Biochemist: Which surface of the target, a bacterial DUF4288 domain-containing protein, does this 78-residue minibinder cover?

The target sequence is: MASYTVRMVVLWPSREDQKLKYLYEERITIWQAESMDEAIELAEEEAKEYAESEGFELLDLFQAYWMFNEPLTVEQGMEVFSLLRESDLEASVYLDTFFDTHHERQGVYEDKEDSEV

The starting binder is: GPRFGVAGLVIVPPEPDEVEAAVARTADELREAVARREGLRARTLDVIDVEVIPLPKSPDGSEQLFFLLFAFEDNPNN

Backbone model:
């Protein structure tokens, strides 16, 4: 049992006062799990439920980090970071531009496919 | 070689020198932790990425919480 953070990027539907083509959100959630793979699965499940509720699109990026030290309190799925950014970049270019290490599954020693494809 | 993502939380004064020292100190601690966890040698683990995410400062502004996101790569041929 350890704590892991999982970073994801989502694409929101355009908003009325939006100035660029796309609205992206970088989210980081925190999980206690038996493995990094379990933490990624939990984060993907939460992201899917959230996407269904809020109507955004999940992009193909989940970067997990093993937490060496833990926050004072951890609730499963707690969002510890959220940043919205407008961009004219298409999703694949956006990810490559801002998340150079997006192929890392941090502690998952498999090939470079980002998910169970 | 294989890559490892590791995060650390640190609370330090938000001065650039303090943050830089905390990043270096944390990198050393996390390298040792990754080596132990993975059964590797610390000397073959390289830091290939560091991200510093500032979180809110303490109420008086004297300290700030940071998420430090490290990526290590094991290069056993070193």
């Amino acid at each position: 049992m350890a704590s892991y953070t999982v970073r994801m990027v989502v694409l929101w539907p355009s908003r009325e006062d939006q100035k660029l083509k796309y609205l992206y959100e970088e989210r980081i959630t925190i999980w206690q799990a038996e493995s990094m793979d379990e933490a990624i699965e939990l984060a993907e499940e939460e992201a899917k439920e959230y996407a269904e509720s809020e109507g955004f699109e999940l992009l193909d990026l989940f970067q997990a980090y093993w937490m060496f030290n833990e926050p004072l309190t951890v609730e499963q799925g707690m969002e510890v970071f959220s940043l919205l950014r407008e961009s004219d970049l298409e999703a694949s270019v956006y990810l490559d531009t801002f998340f150079d290490t997006h192929h890392e599954r941090q502690g998952v020693y498999e090939d470079k496919e980002d998910s169970e494809v | 070689g294989p890559r490892f993502g590791v995060a650390g939380l640190v609370i330090v004064p938000p001065e650039p020198d303090e943050v830089e020292a905390a990043v270096a100190r944390t990198a050393d601690e996390l390298r040792e932790a990754v080596a132990r966890r993975e059964g590797l040698r610390a000397r073959t683990l390289d830091v290939i990425d560091v991200e510093v995410i500032p979180l809110p400062k303490s109420p008086d502004g004297s300290e700030q919480l940071f998420f430090l996101l490290f990526a290590f790569e094991d290069n056993p041929n070193n």

Structural biologist: It covers an exposed strand and the adjoining loop. The binder's first strand pairs with the backbone of target Trp66 and Phe68, its helix lies over their rings, and its other strands reach target Arg7, Tyr65 and Phe81. Every structure and effect here is computed, with no experiment to confirm it.

Biochemist: The first round combines Ala7→Pro and Leu9→Val. Binder Ala7 makes backbone hydrogen bonds with target Trp66 and Phe68, while Leu9 rests against target Met67 and Pro71. What happens?

Structural biologist: The predicted effect is strongly negative, and the binder cannot be placed reliably. Proline lacks an amide hydrogen and probably disrupts strand pairing, though valine may contribute. The start remains the running best.

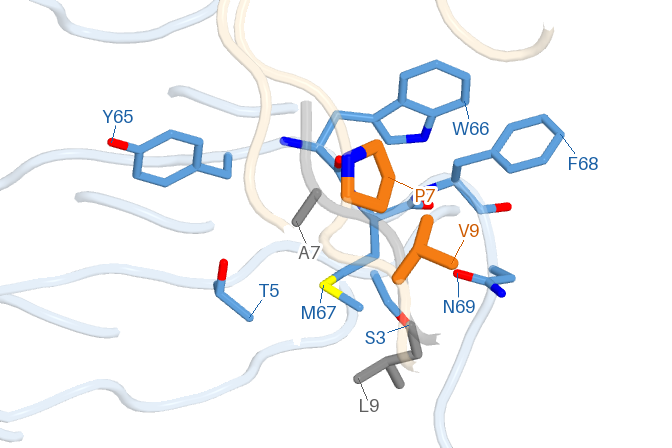
Ala7→Pro and Leu9→Val are overlaid on the earlier pose, with old side chains gray, new ones orange and target residues, including Trp66, Met67 and Phe68, blue. Dashes in these pictures mark polar contacts in a single prediction; the text follows the consensus of the predictions, so the two can differ.

Biochemist: What about Ala7→Tyr with Leu69→Arg? The alanine touches target Met67, and the leucine, on the third strand, meets target Tyr65.

Structural biologist: This pair also has a strongly negative predicted effect, leaving no dependable pose. Tyrosine may crowd the paired strands, or arginine may be repelled by target Arg7.

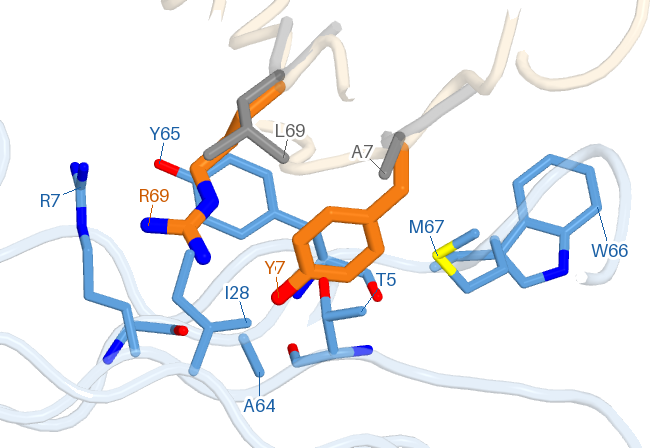
Ala7→Tyr and Leu69→Arg are overlaid on the earlier pose near target Arg7, Tyr65 and Met67.

Biochemist: In the helix, Glu29 grazes target Phe68, while Arg37 hydrogen-bonds to target Tyr4 and lies against Trp66. How do Glu29→Asp and Arg37→Ile fare?

Structural biologist: Their predicted effect is negative, and the binder's placement is uncertain. Isoleucine cannot supply arginine's hydrogen bond, a plausible cause, although neither replacement is seen alone.

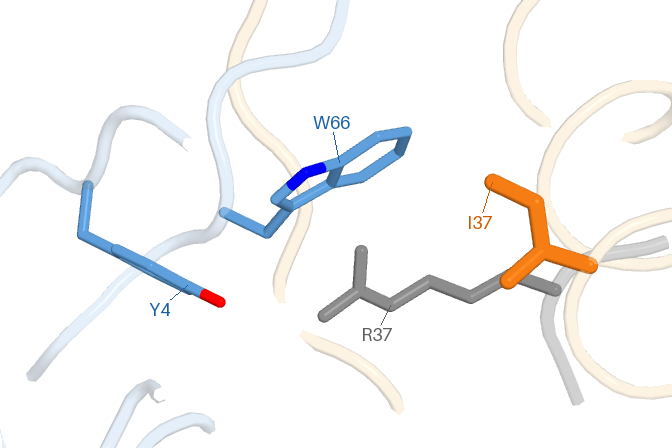
Arg37→Ile is shown beside target Tyr4 and Trp66.

Biochemist: And Gly5→Asn with Ala71→Val? Binder Gly5 pairs with the backbone of target Trp66, and Ala71, on the third strand, just brushes target Gln106.

Structural biologist: The predicted effect is positive, so both enter the running best. Asn5 keeps the pairing, hydrogen-bonds to the backbone of target Ala64 and leans on Tyr65. Val71 only skims that tyrosine, and binder Arg3 loses its packing against target Glu104. Asparagine may help secure the strand, but the credit belongs to the pair.

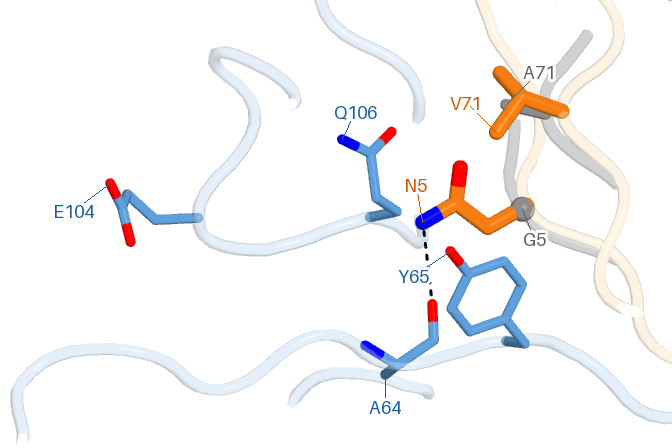
Gly5→Asn and Ala71→Val appear with target Ala64, Tyr65, Glu104 and Gln106.

Biochemist: Take Glu29→Met and Arg37→Phe, at the helix positions facing target Phe68, Tyr4 and Trp66. What follows?

Structural biologist: A large negative effect is predicted, with no trustworthy pose. A ring may be a poor substitute for arginine's long chain and polar tip, though methionine's share is unknown.

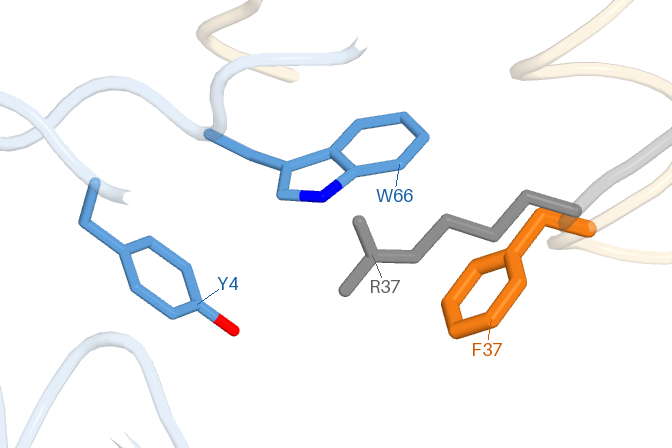
Arg37→Phe is drawn with target Tyr4 and Trp66.

Biochemist: Binder Ala33, also in the helix, sits against target Trp66 and Phe68. What does Ala33→Tyr do?

Structural biologist: Its predicted effect is negative. Tyrosine touches both rings, but binder Arg37 loses its hydrogen bond to target Tyr4, suggesting that the bulk disturbs the helix's seating.

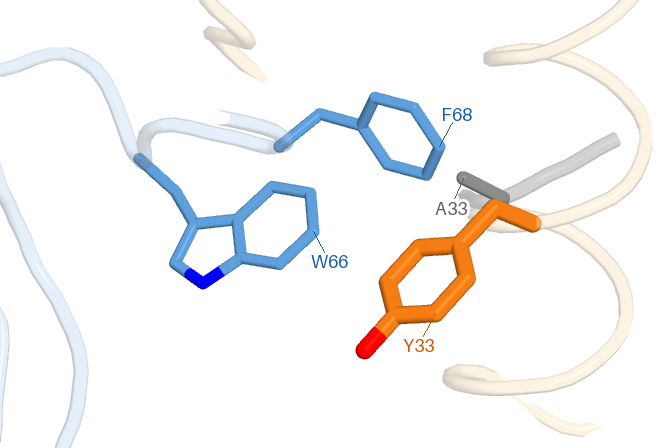
Ala33→Tyr appears beside target Trp66 and Phe68.

Biochemist: How about Leu69→Glu, where the leucine contacts target Tyr65?

Structural biologist: That comes out negative in the prediction. Glutamate keeps the contact and even forms a salt bridge with target Arg7. Perhaps stripping water from the charge costs more than the bridge returns.

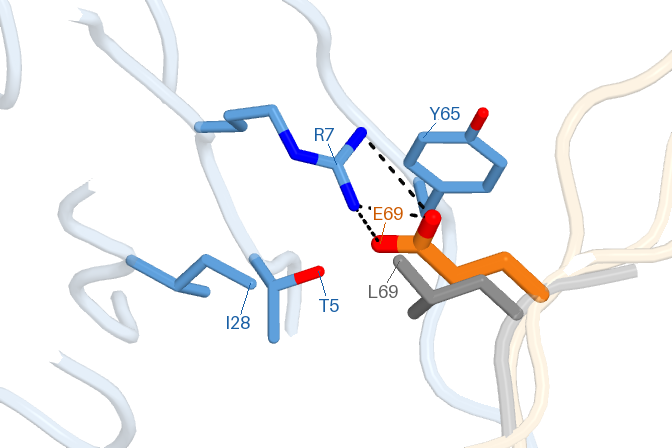
Leu69→Glu is shown among target Thr5, Arg7, Ile28 and Tyr65.

Biochemist: On the first strand, Val6 lies against target Trp66. What comes of Val6→Lys?

Structural biologist: The predicted effect is sharply negative, and no reliable arrangement emerges. Lysine probably puts a charge in a hydrophobic spot while giving up valine's preference for strands.

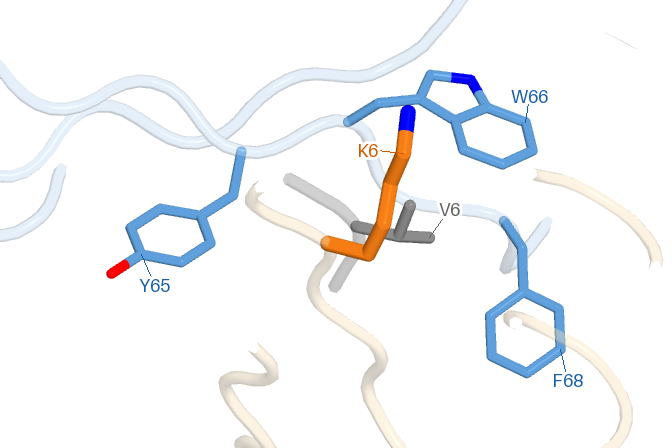
Val6→Lys is drawn near target Tyr65, Trp66 and Phe68.

Biochemist: Glu51, on the binder's second strand, forms a salt bridge with target Arg7 but sits near the like charge of target Glu26. And Glu51→Met?

Structural biologist: On balance, the predicted effect is negative. Methionine rests against Arg7 without pairing with its charge, so the bridge seems to outweigh the nearby repulsion.

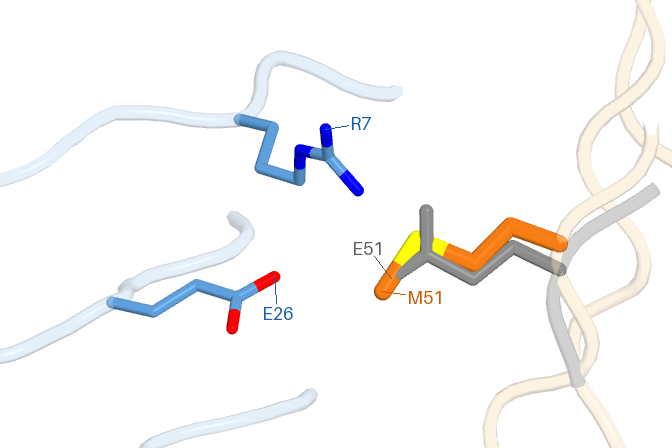
Glu51→Met appears with target Arg7 and Glu26.

Biochemist: Back at the leucine facing target Tyr65, what does Leu69→Tyr give?

Structural biologist: A neutral predicted effect, so leucine stays. Tyrosine keeps that contact and adds a hydrogen bond to target Thr5. Uncharged packing may be what matters here.

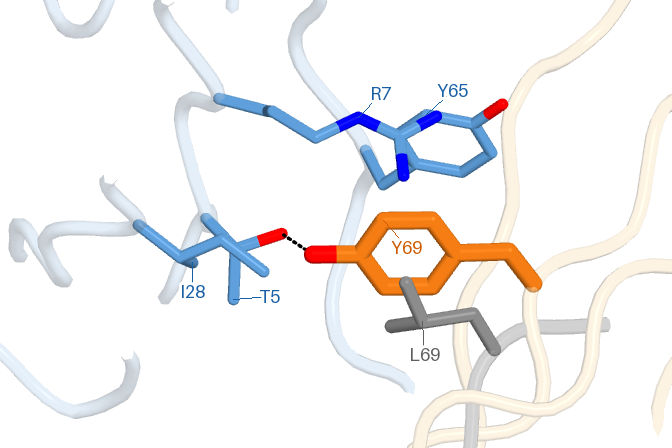
Leu69→Tyr is shown with target Thr5, Arg7, Ile28 and Tyr65.

Biochemist: In the helix, Leu30 presses on target Phe68. What happens with Leu30→Ala?

Structural biologist: The predicted effect is strongly positive, and alanine joins the running best. It still touches Phe68, and now binder Val6 and Thr26 do too. The smaller side chain probably lets the binder settle around the ring.

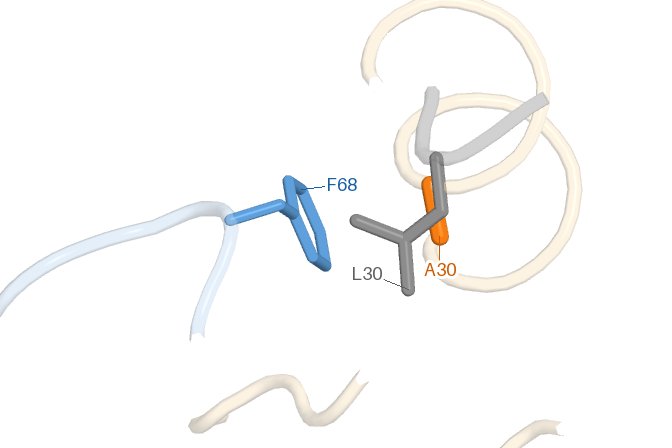
Leu30→Ala is drawn beside target Phe68.

Biochemist: Binder Ala7 now contacts target Tyr65 and Met67. How does Ala7→Val compare?

Structural biologist: It is about neutral in the prediction, and alanine is kept. Valine preserves the backbone bonds and also reaches target Thr5, so there appears to be room for a small branch.

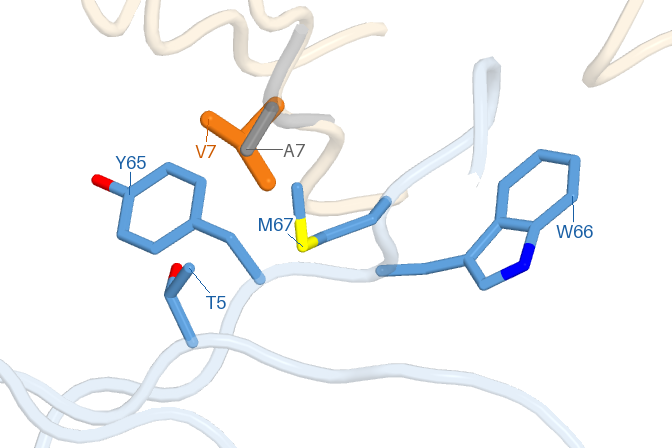
Ala7→Val appears among target Thr5, Tyr65, Trp66 and Met67.

Biochemist: What about Asn5→Val? The asparagine bonds to the backbone of target Ala64 and Trp66 and touches Tyr65.

Structural biologist: Here the predicted effect is strongly negative. Valine retains only the Tyr65 contact, the binder shifts, and its Arg37 loses the bond to target Tyr4. Asparagine's hydrogen bonds likely help keep the binder aligned.

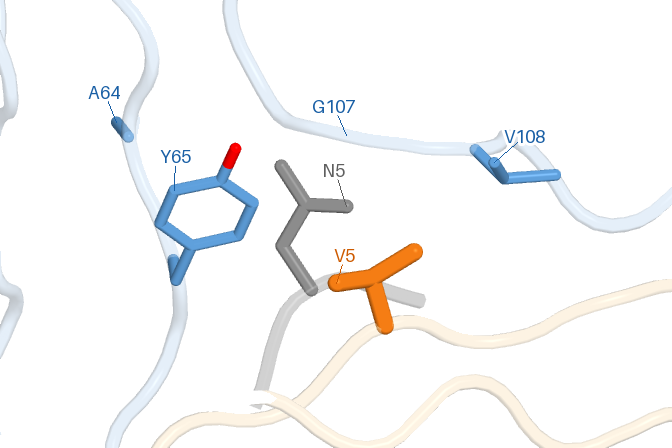
Asn5→Val is shown near target Ala64, Tyr65, Gly107 and Val108.

Biochemist: And Val6→Trp, with that valine now touching both target Trp66 and Phe68?

Structural biologist: This round has a large negative predicted effect, without a credible pose. Tryptophan is presumably too big, which, with the lysine result, suggests a need for something both compact and nonpolar.

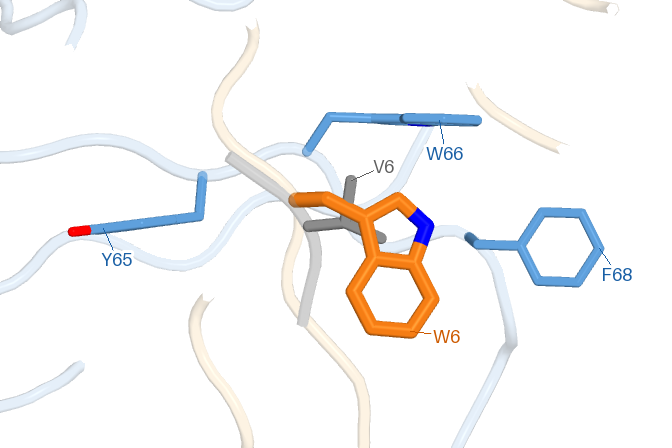
Val6→Trp is drawn with target Tyr65, Trp66 and Phe68.

Biochemist: Consider Ala7→Ser with Leu9→Phe. Both old residues touch target Met67, and the leucine also meets Pro71. What is the result?

Structural biologist: Together they have an essentially neutral predicted effect, and neither is carried forward. Serine hydrogen-bonds to target Thr5, phenylalanine lies along target Asn69, Glu70 and Pro71, and the backbone bonds persist. Both lose Met67, and binder Phe67 leaves target Val80, so gains and losses may cancel.

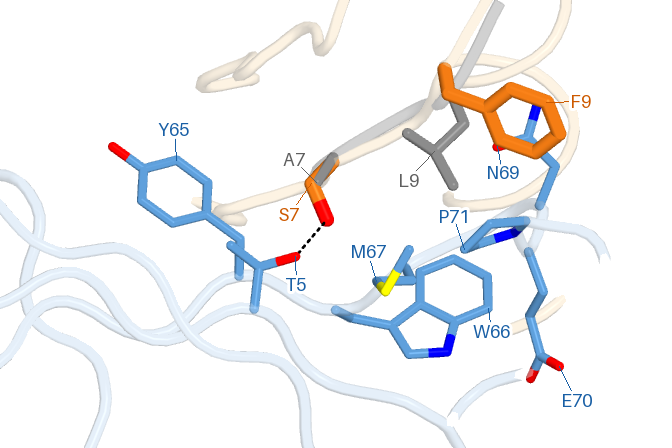
Ala7→Ser and Leu9→Phe appear with target Thr5, Met67, Asn69, Glu70 and Pro71.

Biochemist: What of Ile48→Leu with Phe67→Leu? Ile48, on the second strand, has no consistent target contact, while Phe67, on the third, touches target Thr5, Met67 and Val80.

Structural biologist: The predicted effect is positive, and both pass into the running best. Leu67 meets target Thr5 and Ile28, while Leu48 still lacks a regular partner. Binder Leu55 gains target Val80, and binder Glu51 is no longer close to target Glu26. The sheet may fit more comfortably, though either replacement could be responsible.

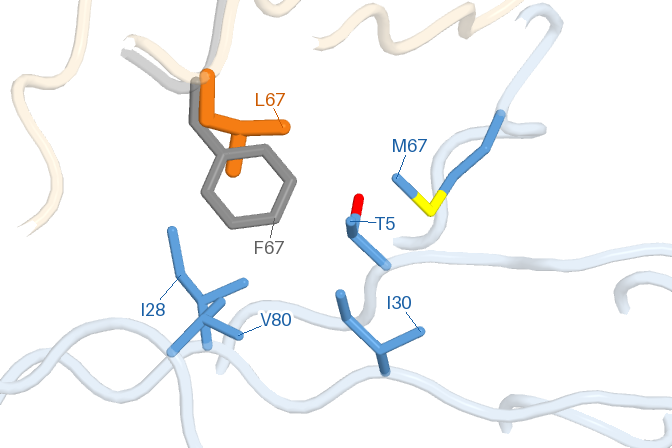
Phe67→Leu is shown among target Thr5, Ile28, Ile30, Met67 and Val80.

Biochemist: Which design ranks highest overall?

Structural biologist: The one carrying Gly5→Asn, Leu30→Ala, Ile48→Leu, Phe67→Leu and Ala71→Val, whose combined predicted effect relative to the start is strongly positive.

Its sequence is: GPRFNVAGLVIVPPEPDEVEAAVARTADEAREAVARREGLRARTLDVLDVEVIPLPKSPDGSEQLFLLLFVFEDNPNN

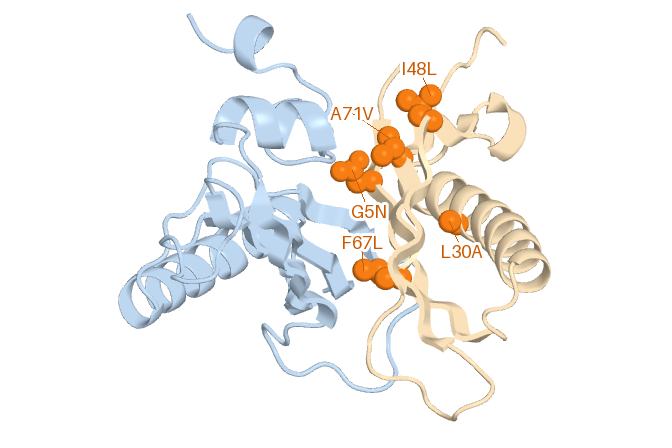
The whole final complex shows the target in pale blue and the binder in pale orange, with side chains that differ from the start as orange spheres.

Biochemist: So what does this target want from a binder?

Structural biologist: The predictions favor a first strand paired with the backbone of target Trp66 and Phe68, with asparagine at binder position 5, compact nonpolar valine at 6 and a small residue at 7. Leucine serves at 9, as does phenylalanine alongside Ser7. In the helix, they favor alanines at 30 and 33 against the target's rings, and Arg37 reaching target Tyr4. Across the sheet, they favor Glu51 opposite target Arg7, leucine or tyrosine at 69, and leucine at 67, seen only together with Leu48.

They disfavor valine at 5, lysine or tryptophan at 6, bulk at 30 or 33, methionine at 51 and glutamate at 69. Proline or tyrosine at 7 and hydrophobic replacements at 37 also look worth avoiding, though that evidence comes from paired changes.